# Redesigning a minibinder against holo-[acyl-carrier-protein] synthase

The target is holo-[acyl-carrier-protein] synthase from an unclassified member of the Acidobacteriota.

Target sequence: MIPGVDIVSVMRIEKALSRFGEQFVSRILTPEEQSLYRNRKDSIQFLAGRFAAKEAIYKAAGIPNLTWQRVNVLPEGGKPVVRIDGHLRQNIQISISHEKEYAIALAICTISEKPEPDKSRREIL

Starting binder: HSEAFERLLEEVKEFIRKPPKDPIDRLILLLEIALPLKRIFASISKDVEEALRELFSVPPDDTKAFDAALRKFAKKLKEFIEEERKSQ

The predicted pose of the binder on its target:
Amino acid sequence: MIPGVDIVSVMRIEKALSRFGEQFVSRILTPEEQSLYRNRKDSIQFLAGRFAAKEAIYKAAGIPNLTWQRVNVLPEGGKPVVRIDGHLRQNIQISISHEKEYAIALAICTISEKPEPDKSRREIL
Amino acid sequence: HSEAFERLLEEVKEFIRKPPKDPIDRLILLLEIALPLKRIFASISKDVEEALRELFSVPPDDTKAFDAALRKFAKKLKEFIEEERKSQ
């Protein structure tokens, strides 16, 4: 189990959004996430939460070259679900919380160990 | 125009000397570089364009790769500015 945590200032996000508009948003959010962002009353906190979540995932997963656009965090059944490069990552669980000044996210990356009947199972990693 | 490129080079040198501390500041830096160049993009060399593209492709938390790409961009931008001065 590998944890990652990140905290981000909502004000820093707000200032960057004020300066750069959609170019700032489109660097952080995938197109699917942008659809959710535009429909929200609390859009700045949503953006800050997704930024914190993607940073927490990066720290927990240890995946090289993990850019923000490779990570998708969308709600399914009221819970955030992580996809990387279009693939569901059930071994990555996240929790996102925000308030007026800050957004925080925790990511837990679990390593699933299975019995090894032969060596070919290791190559699937 | 050429003064804008020289001003940008000085900003990039300052970023190298005093690097951004986290991924959001790196994104802000990239956008600060990209906006001036977007309006004069047709004026830059292919070498500068390629270095810029490489810089934008660096993962946000890869500090070492970001620093290397930023230094390469500064070098190519400096070379471009020097070539422009010779042709004027």
């Amino acid at each position: 189990m590998i944890p990652g945590v990140d905290i981000v200032s909502v004000m820093r996000i707000e200032k960057a959004l004020s300066r750069f508009g959609e170019q700032f948003v489109s660097r952080i959010l995938t197109p699917e996430e942008q659809s959710l962002y535009r429909n929200r009353k609390d859009s700045i906190q949503f953006l800050a939460g997704r930024f914190a979540a993607k940073e927490a995932i990066y720290k927990a997963a240890g995946i090289p070259n993990l850019t923000w656009q490779r990570v998708n965090v969308l709600p399914e059944g009221g819970k955030p679900v992580v996809r990387i490069d279009g693939h569901l990552r059930q071994n990555i669980q996240i929790s996102i919380s925000h308030e007026k000044e800050y957004a925080i996210a925790l990511a837990i990356c679990t390593i699933s160990e299975k019995p090894e009947p032969d060596k070919s199972r290791r190559e699937i990693l | 125009h050429s003064e804008a490129f020289e001003r940008l080079l000085e900003e990039v040198k300052e970023f190298i000397r005093k690097p951004p501390k986290d991924p959001i500041d790196r994104l802000i830096l990239l956008l600060e570089i990209a906006l001036p160049l977007k309006r004069i993009f047709a004026s830059i060399s292919k070498d500068v364009e390629e270095a810029l593209r490489e810089l934008f492709s660096v993962p946000p938390d890869d500090t070492k790769a970001f620093d290397a790409a930023l230094r390469k961009f500064a070098k190519k931008l400096k070379e471009f500015i020097e070539e422009e001065r010779k042709s004027q």

All structures and changes in binding described here are computed predictions, not measurements.

## Helix 2 and the target's helical face

The first trial modifies the binder through L27Y+L31G, and its predicted affinity falls. Both leucines sit in helix 2, where L27 nestles against the target's F24, R27, I28 and W68, and L31 lies on its F20 and F24. The variant cannot be placed reliably on the target. Tyrosine may crowd one spot while glycine leaves the other bare, but the effects cannot be separated.

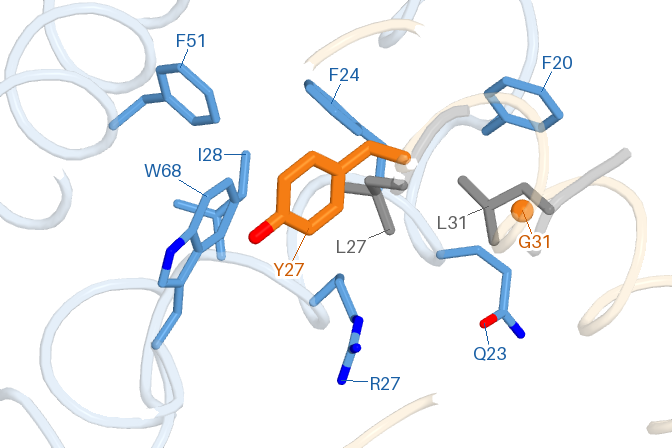
L27Y+L31G near target F20, F24, R27, I28 and W68, with old side chains gray, new ones orange and target residues blue. Here and below, any dashes link polar atoms that lie close in one sampled model; the text goes by what most predictions agree on, which may be fewer bonds.

Carrying D25Y+E32L, the binder is predicted to bind less well than the starting design, which remains the current lead. These helix 2 acids form salt bridges, D25 with the target's R12 and E32 with its R19. Neither new side chain has a charge to offer an arginine, a plausible cost, though the variant's position is too uncertain to confirm it.

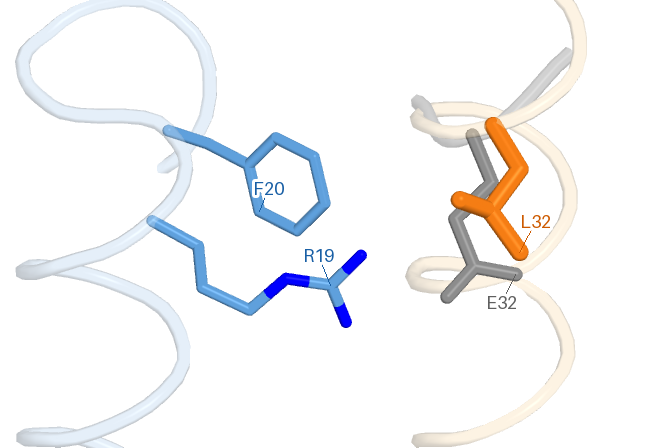
E32L, overlaid on the earlier design's pose, beside target R19 and F20.

## Helix 3, its loop and the middle of helix 2

The F56L+D61S variant is predicted to bind more strongly, and it becomes the current lead. In helix 3, L56 keeps the phenylalanine's packing and backbone hydrogen bond with the target's R27. In the following loop, D61 holds a negative charge near the target's E55, whereas S61 hydrogen-bonds to that glutamate and still touches target Y58. Trading repulsion for hydrogen bonding is an attractive explanation, although the serine is not tested alone.

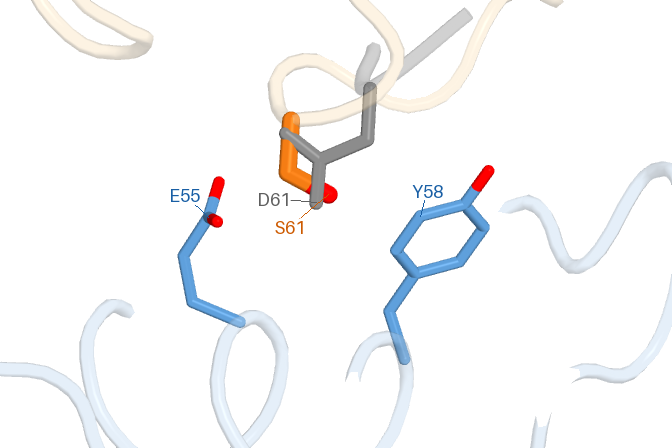
D61S beside target E55 and Y58.

With I24Q+L31I, predicted binding suffers badly. The binder's I24, early in helix 2, rests against the target's R12, I13 and F51, while L31 covers target F20, Q23 and F24. No dependable pose emerges for the variant. Glutamine brings a polar amide into largely greasy surroundings, and isoleucine branches closer to the backbone than leucine does, so either could spoil the fit.

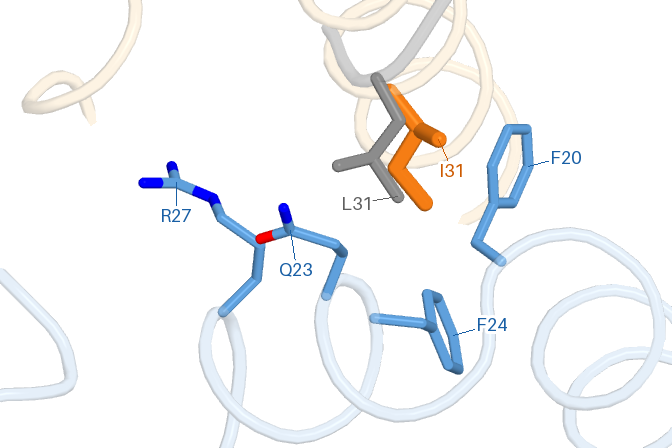
L31I, overlaid on the earlier design's pose, among target F20, Q23, F24 and R27.

Think of P59Q+P60H as a neutral change in predicted binding, which leaves the current lead in place. In the binder's loop, Q59 retains proline's contacts with the target's Y58 and N65, reaches its L66 and T67, and hydrogen-bonds to N65 and L66. H60 leans on target W68 just as P60 does. The added bonds may simply offset the rigidity given up with the prolines.

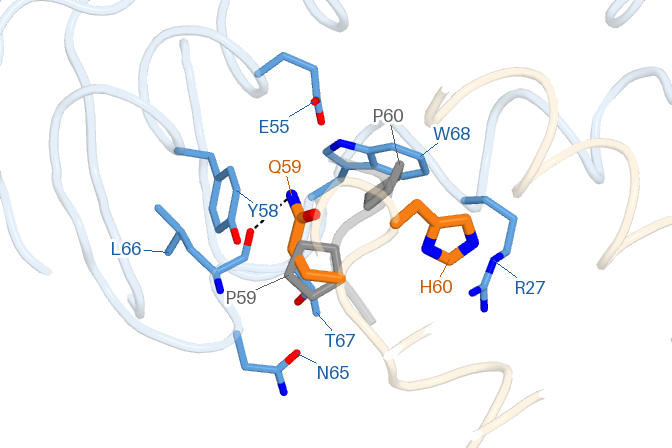
P59Q+P60H near target Y58, N65, L66, T67 and W68.

When the binder is modified through L27D+L31S, its computed affinity drops steeply. In the current lead, L27 meets the target's F24, I28 and F51, and L31 continues the nonpolar strip toward target F20. The model cannot settle on a bound arrangement for the variant. Short, water-loving side chains are probably poor cover for these aromatic rings.

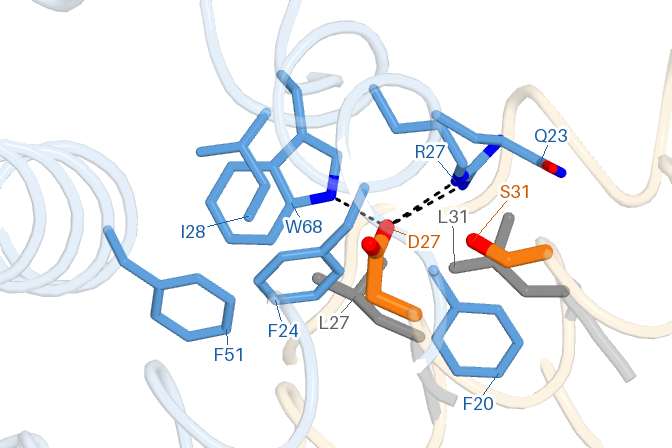
L27D+L31S facing target F20, F24, I28, F51 and W68.

Carrying P59E alone, the binder falls behind the current lead in predicted binding. The loop proline touches the target's Y58 and N65. Glutamate keeps Y58, loses N65 and hydrogen-bonds to target W68, but it also brings a negative charge close to target E55. That repulsion may outweigh the new bond.

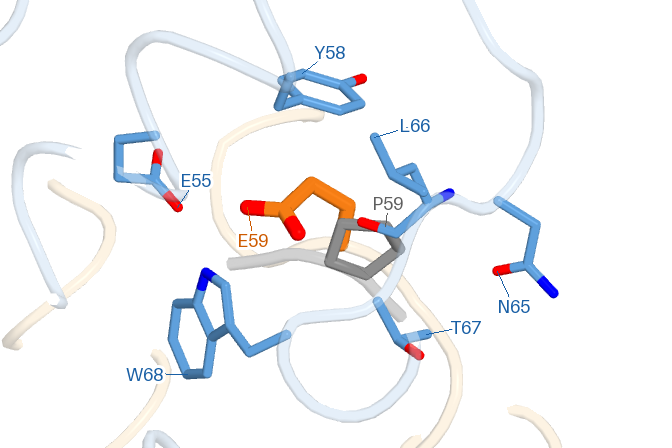
P59E near target E55, Y58, N65 and W68.

The L31R+L56A variant is expected to bind far less strongly. Arginine puts a charge where the binder's L31 covers target F20 and F24, and alanine removes most of the helix 3 side chain that lies against target R27. Both could hurt, but without a trustworthy pose the loss cannot be assigned to either.

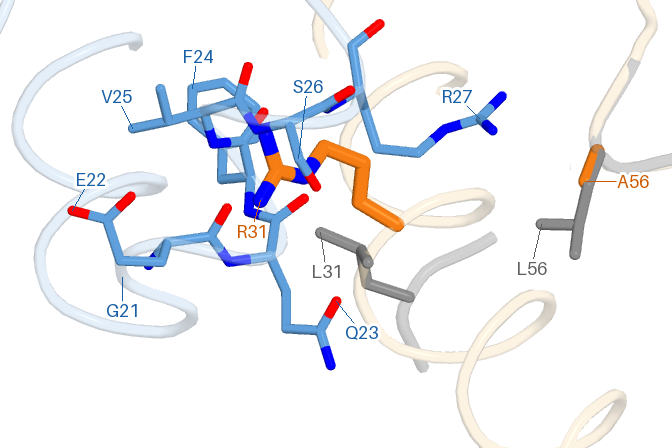
L31R+L56A, overlaid on the earlier design's pose, near target Q23, F24 and R27.

## Along helix 2, from the target's R12 to its F20

As for D25E, predicted binding is essentially unaffected, and the current lead keeps its aspartate. Either acid at this helix 2 position forms a salt bridge with the target's R12. The flexible arginine appears able to accommodate the extra carbon.

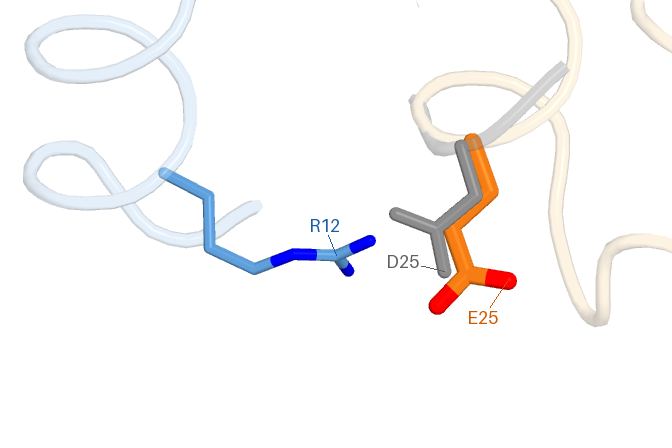
D25E beside target R12.

Think of I24R as a major downgrade to predicted binding. In place of an isoleucine tucked against the target's R12, I13 and F51, the binder presents a long, positively charged side chain, and its placement becomes uncertain. Burying that charge among nonpolar groups, next to a target arginine, is the likely problem.

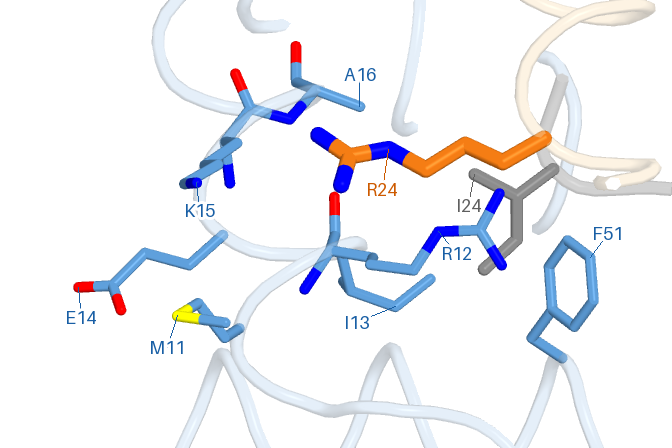
I24R, overlaid on the earlier design's pose, near target R12, I13, A16 and F51.

D22Q alters the loop just before helix 2, and the binder's expected affinity holds steady. The aspartate's salt bridge with target R12 disappears, with glutamine only grazing the arginine. That bridge seems dispensable, perhaps because the binder's D25 also pairs with R12. The current lead retains D22.

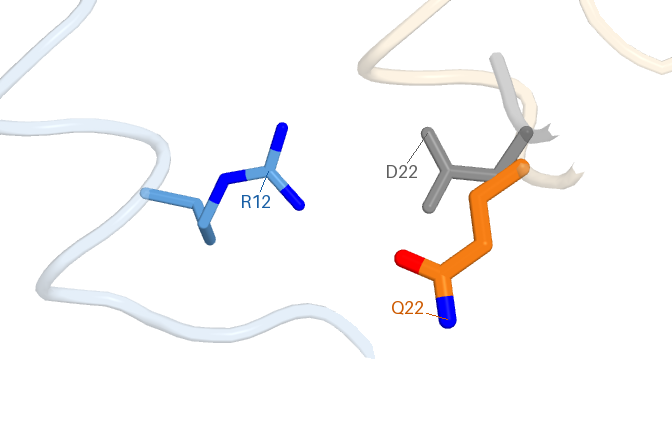
D22Q beside target R12.

With L27K+L35K, the binder is modelled as weaker than the current lead. These helix 2 leucines touch the target's F24, I28 and F51 (from L27) and its F20 and Q23 (from L35). The variant has no convincing pose. Lysine's charged tip would be costly to bury against such surfaces, though the pairing hides which position matters more.

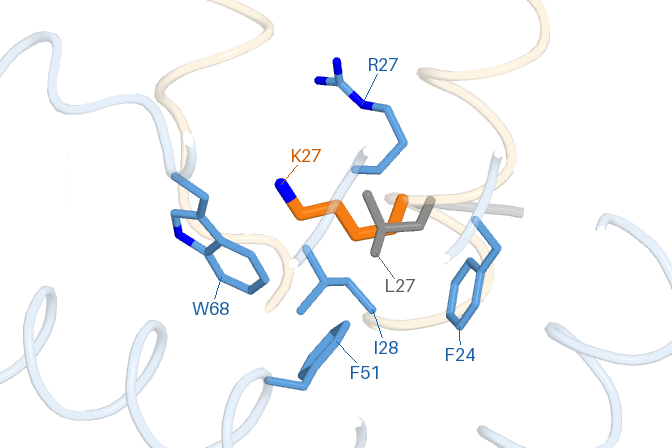
L27K among target F24, R27, I28, F51 and W68.

The L31G+E32Q variant is predicted to bind much more weakly. Glycine strips away the side chain covering target F20, Q23 and F24 and may loosen helix 2, while glutamine lacks the charge for E32's salt bridge with target R19. The bound structure is again unresolved. Every variant that alters L31 loses ground, but each has a second replacement too.

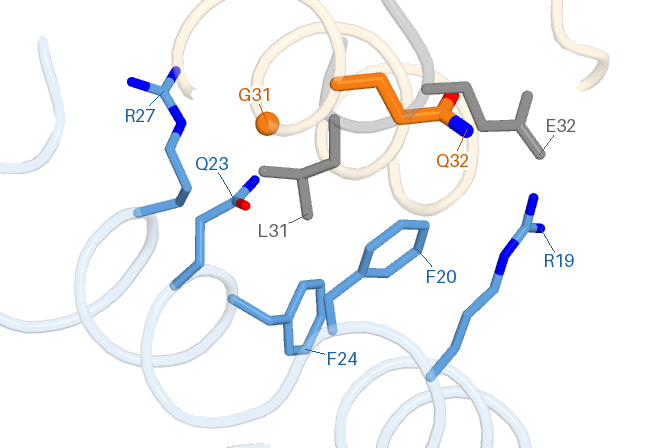
L31G+E32Q near target R19, F20, Q23 and F24.

With I24L, predicted binding improves greatly, and the variant becomes the current lead. Leucine keeps isoleucine's contacts with the target's R12, I13 and F51 and adds target F24. Nearby, the binder's P23 and L27 shift from target F51 toward W68, and L27 also regains target R27. The two isomers differ only in where they branch, so the gain probably comes from shape. Together with the glutamine and arginine trials, this suggests a site that prefers a closely fitted nonpolar side chain.

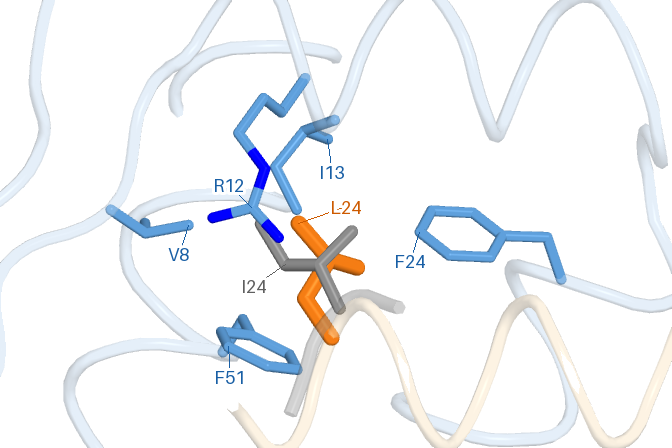
I24L among target V8, R12, I13, F24 and F51.

## The end of helix 3 and the loop facing E55

Think of L56F+S57N as an upgrade to predicted binding, and as the new current lead. Restoring phenylalanine in helix 3 preserves the backbone hydrogen bond to target R27. S57 only brushes the target's N65 and T67, and N57 just brushes T67, while the binder's L35 loses its packing with target F20 and Q23. These contacts do not explain the gain.

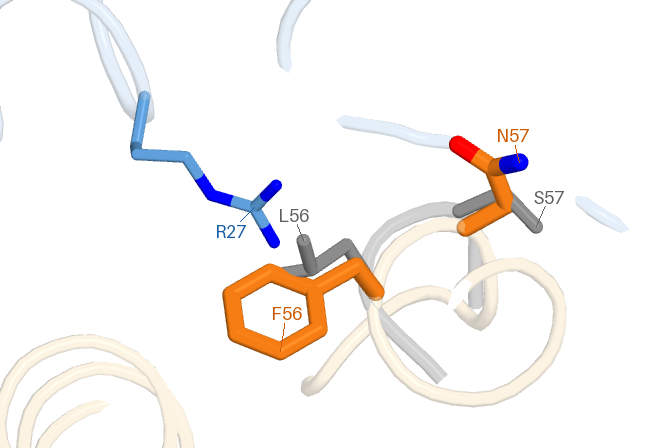
L56F+S57N near target R27.

P59E is now applied to this updated binder, and its predicted affinity falls sharply. Here the loop proline lies along the target's N65, L66 and T67. Glutamate keeps only T67 of these and hydrogen-bonds to both the backbone and side chain of target W68, yet again sits near target E55. As before, hydrogen bonding seems unable to compensate for bringing like charges together.

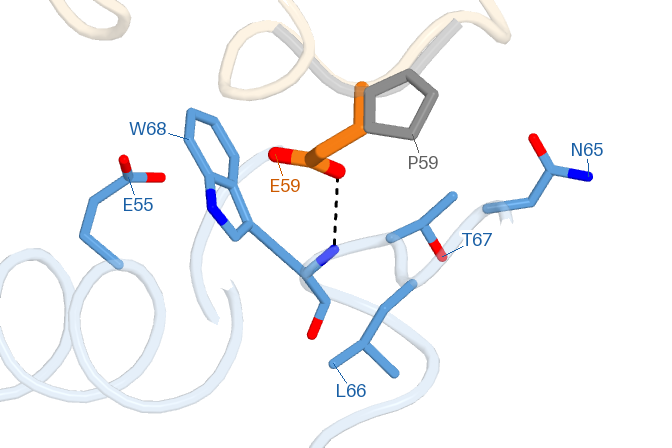
P59E near target E55, N65, L66, T67 and W68.

Carrying L30G+P59E, the binder is predicted to bind less well than the current lead. L30, in helix 2, only skims target R27, and glycine makes no lasting contact. E59 gives up proline's packing along the target's N65, L66 and T67, touches its Y58 and hydrogen-bonds to its W68, still close to its E55. The contacts do not make clear why this loss is smaller than with P59E alone.

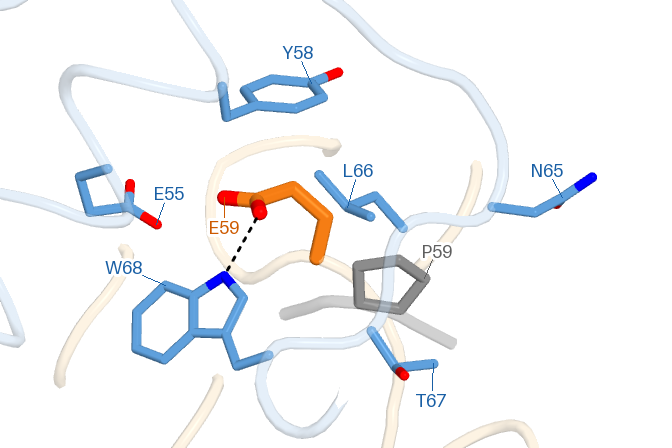
P59E near target E55, Y58, N65 and W68.

## What this target wants

The best design overall carries I24L+S57N+D61S, with position 56 back to its original phenylalanine. It is predicted to bind far better than the start, with a confidently modelled interface.

Final binder: HSEAFERLLEEVKEFIRKPPKDPLDRLILLLEIALPLKRIFASISKDVEEALRELFNVPPSDTKAFDAALRKFAKKLKEFIEEERKSQ

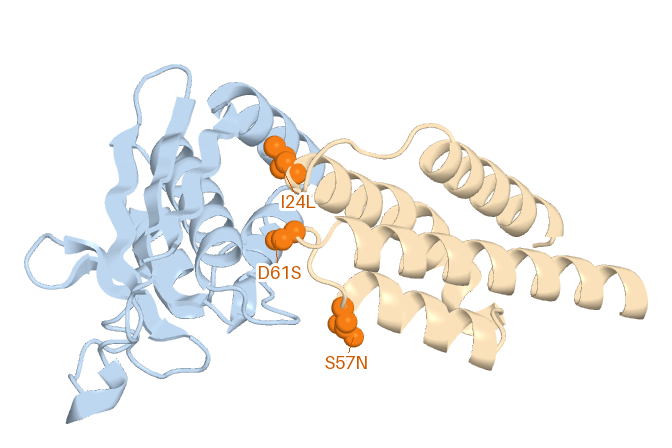
The final complex, with the target pale blue, the binder pale orange and side chains that differ from the start as orange spheres.

The predictions favor a nonpolar strip on binder helix 2, made of L24, L27, I28 and L31, over the target's I13, A16, F20, F24, I28 and F51. Leucine at 24 has the clearest support. Keeping leucines at 27 and 31 is also favored, although that evidence comes from paired replacements. Charged, polar or very small side chains along this strip are best avoided.

At the rim, the predictions favor keeping acids at binder positions 25 and 32, opposite the target's R12 and R19. Either aspartate or glutamate serves at 25, and the charge at 22 appears optional.

In helix 3, the favored pair is F56 and N57, with the backbone at 56 bonding to target R27. The loop beyond does best in these models without negative charge near the target's E55: proline or possibly glutamine at 59, and a small hydrogen-bonding serine at 61.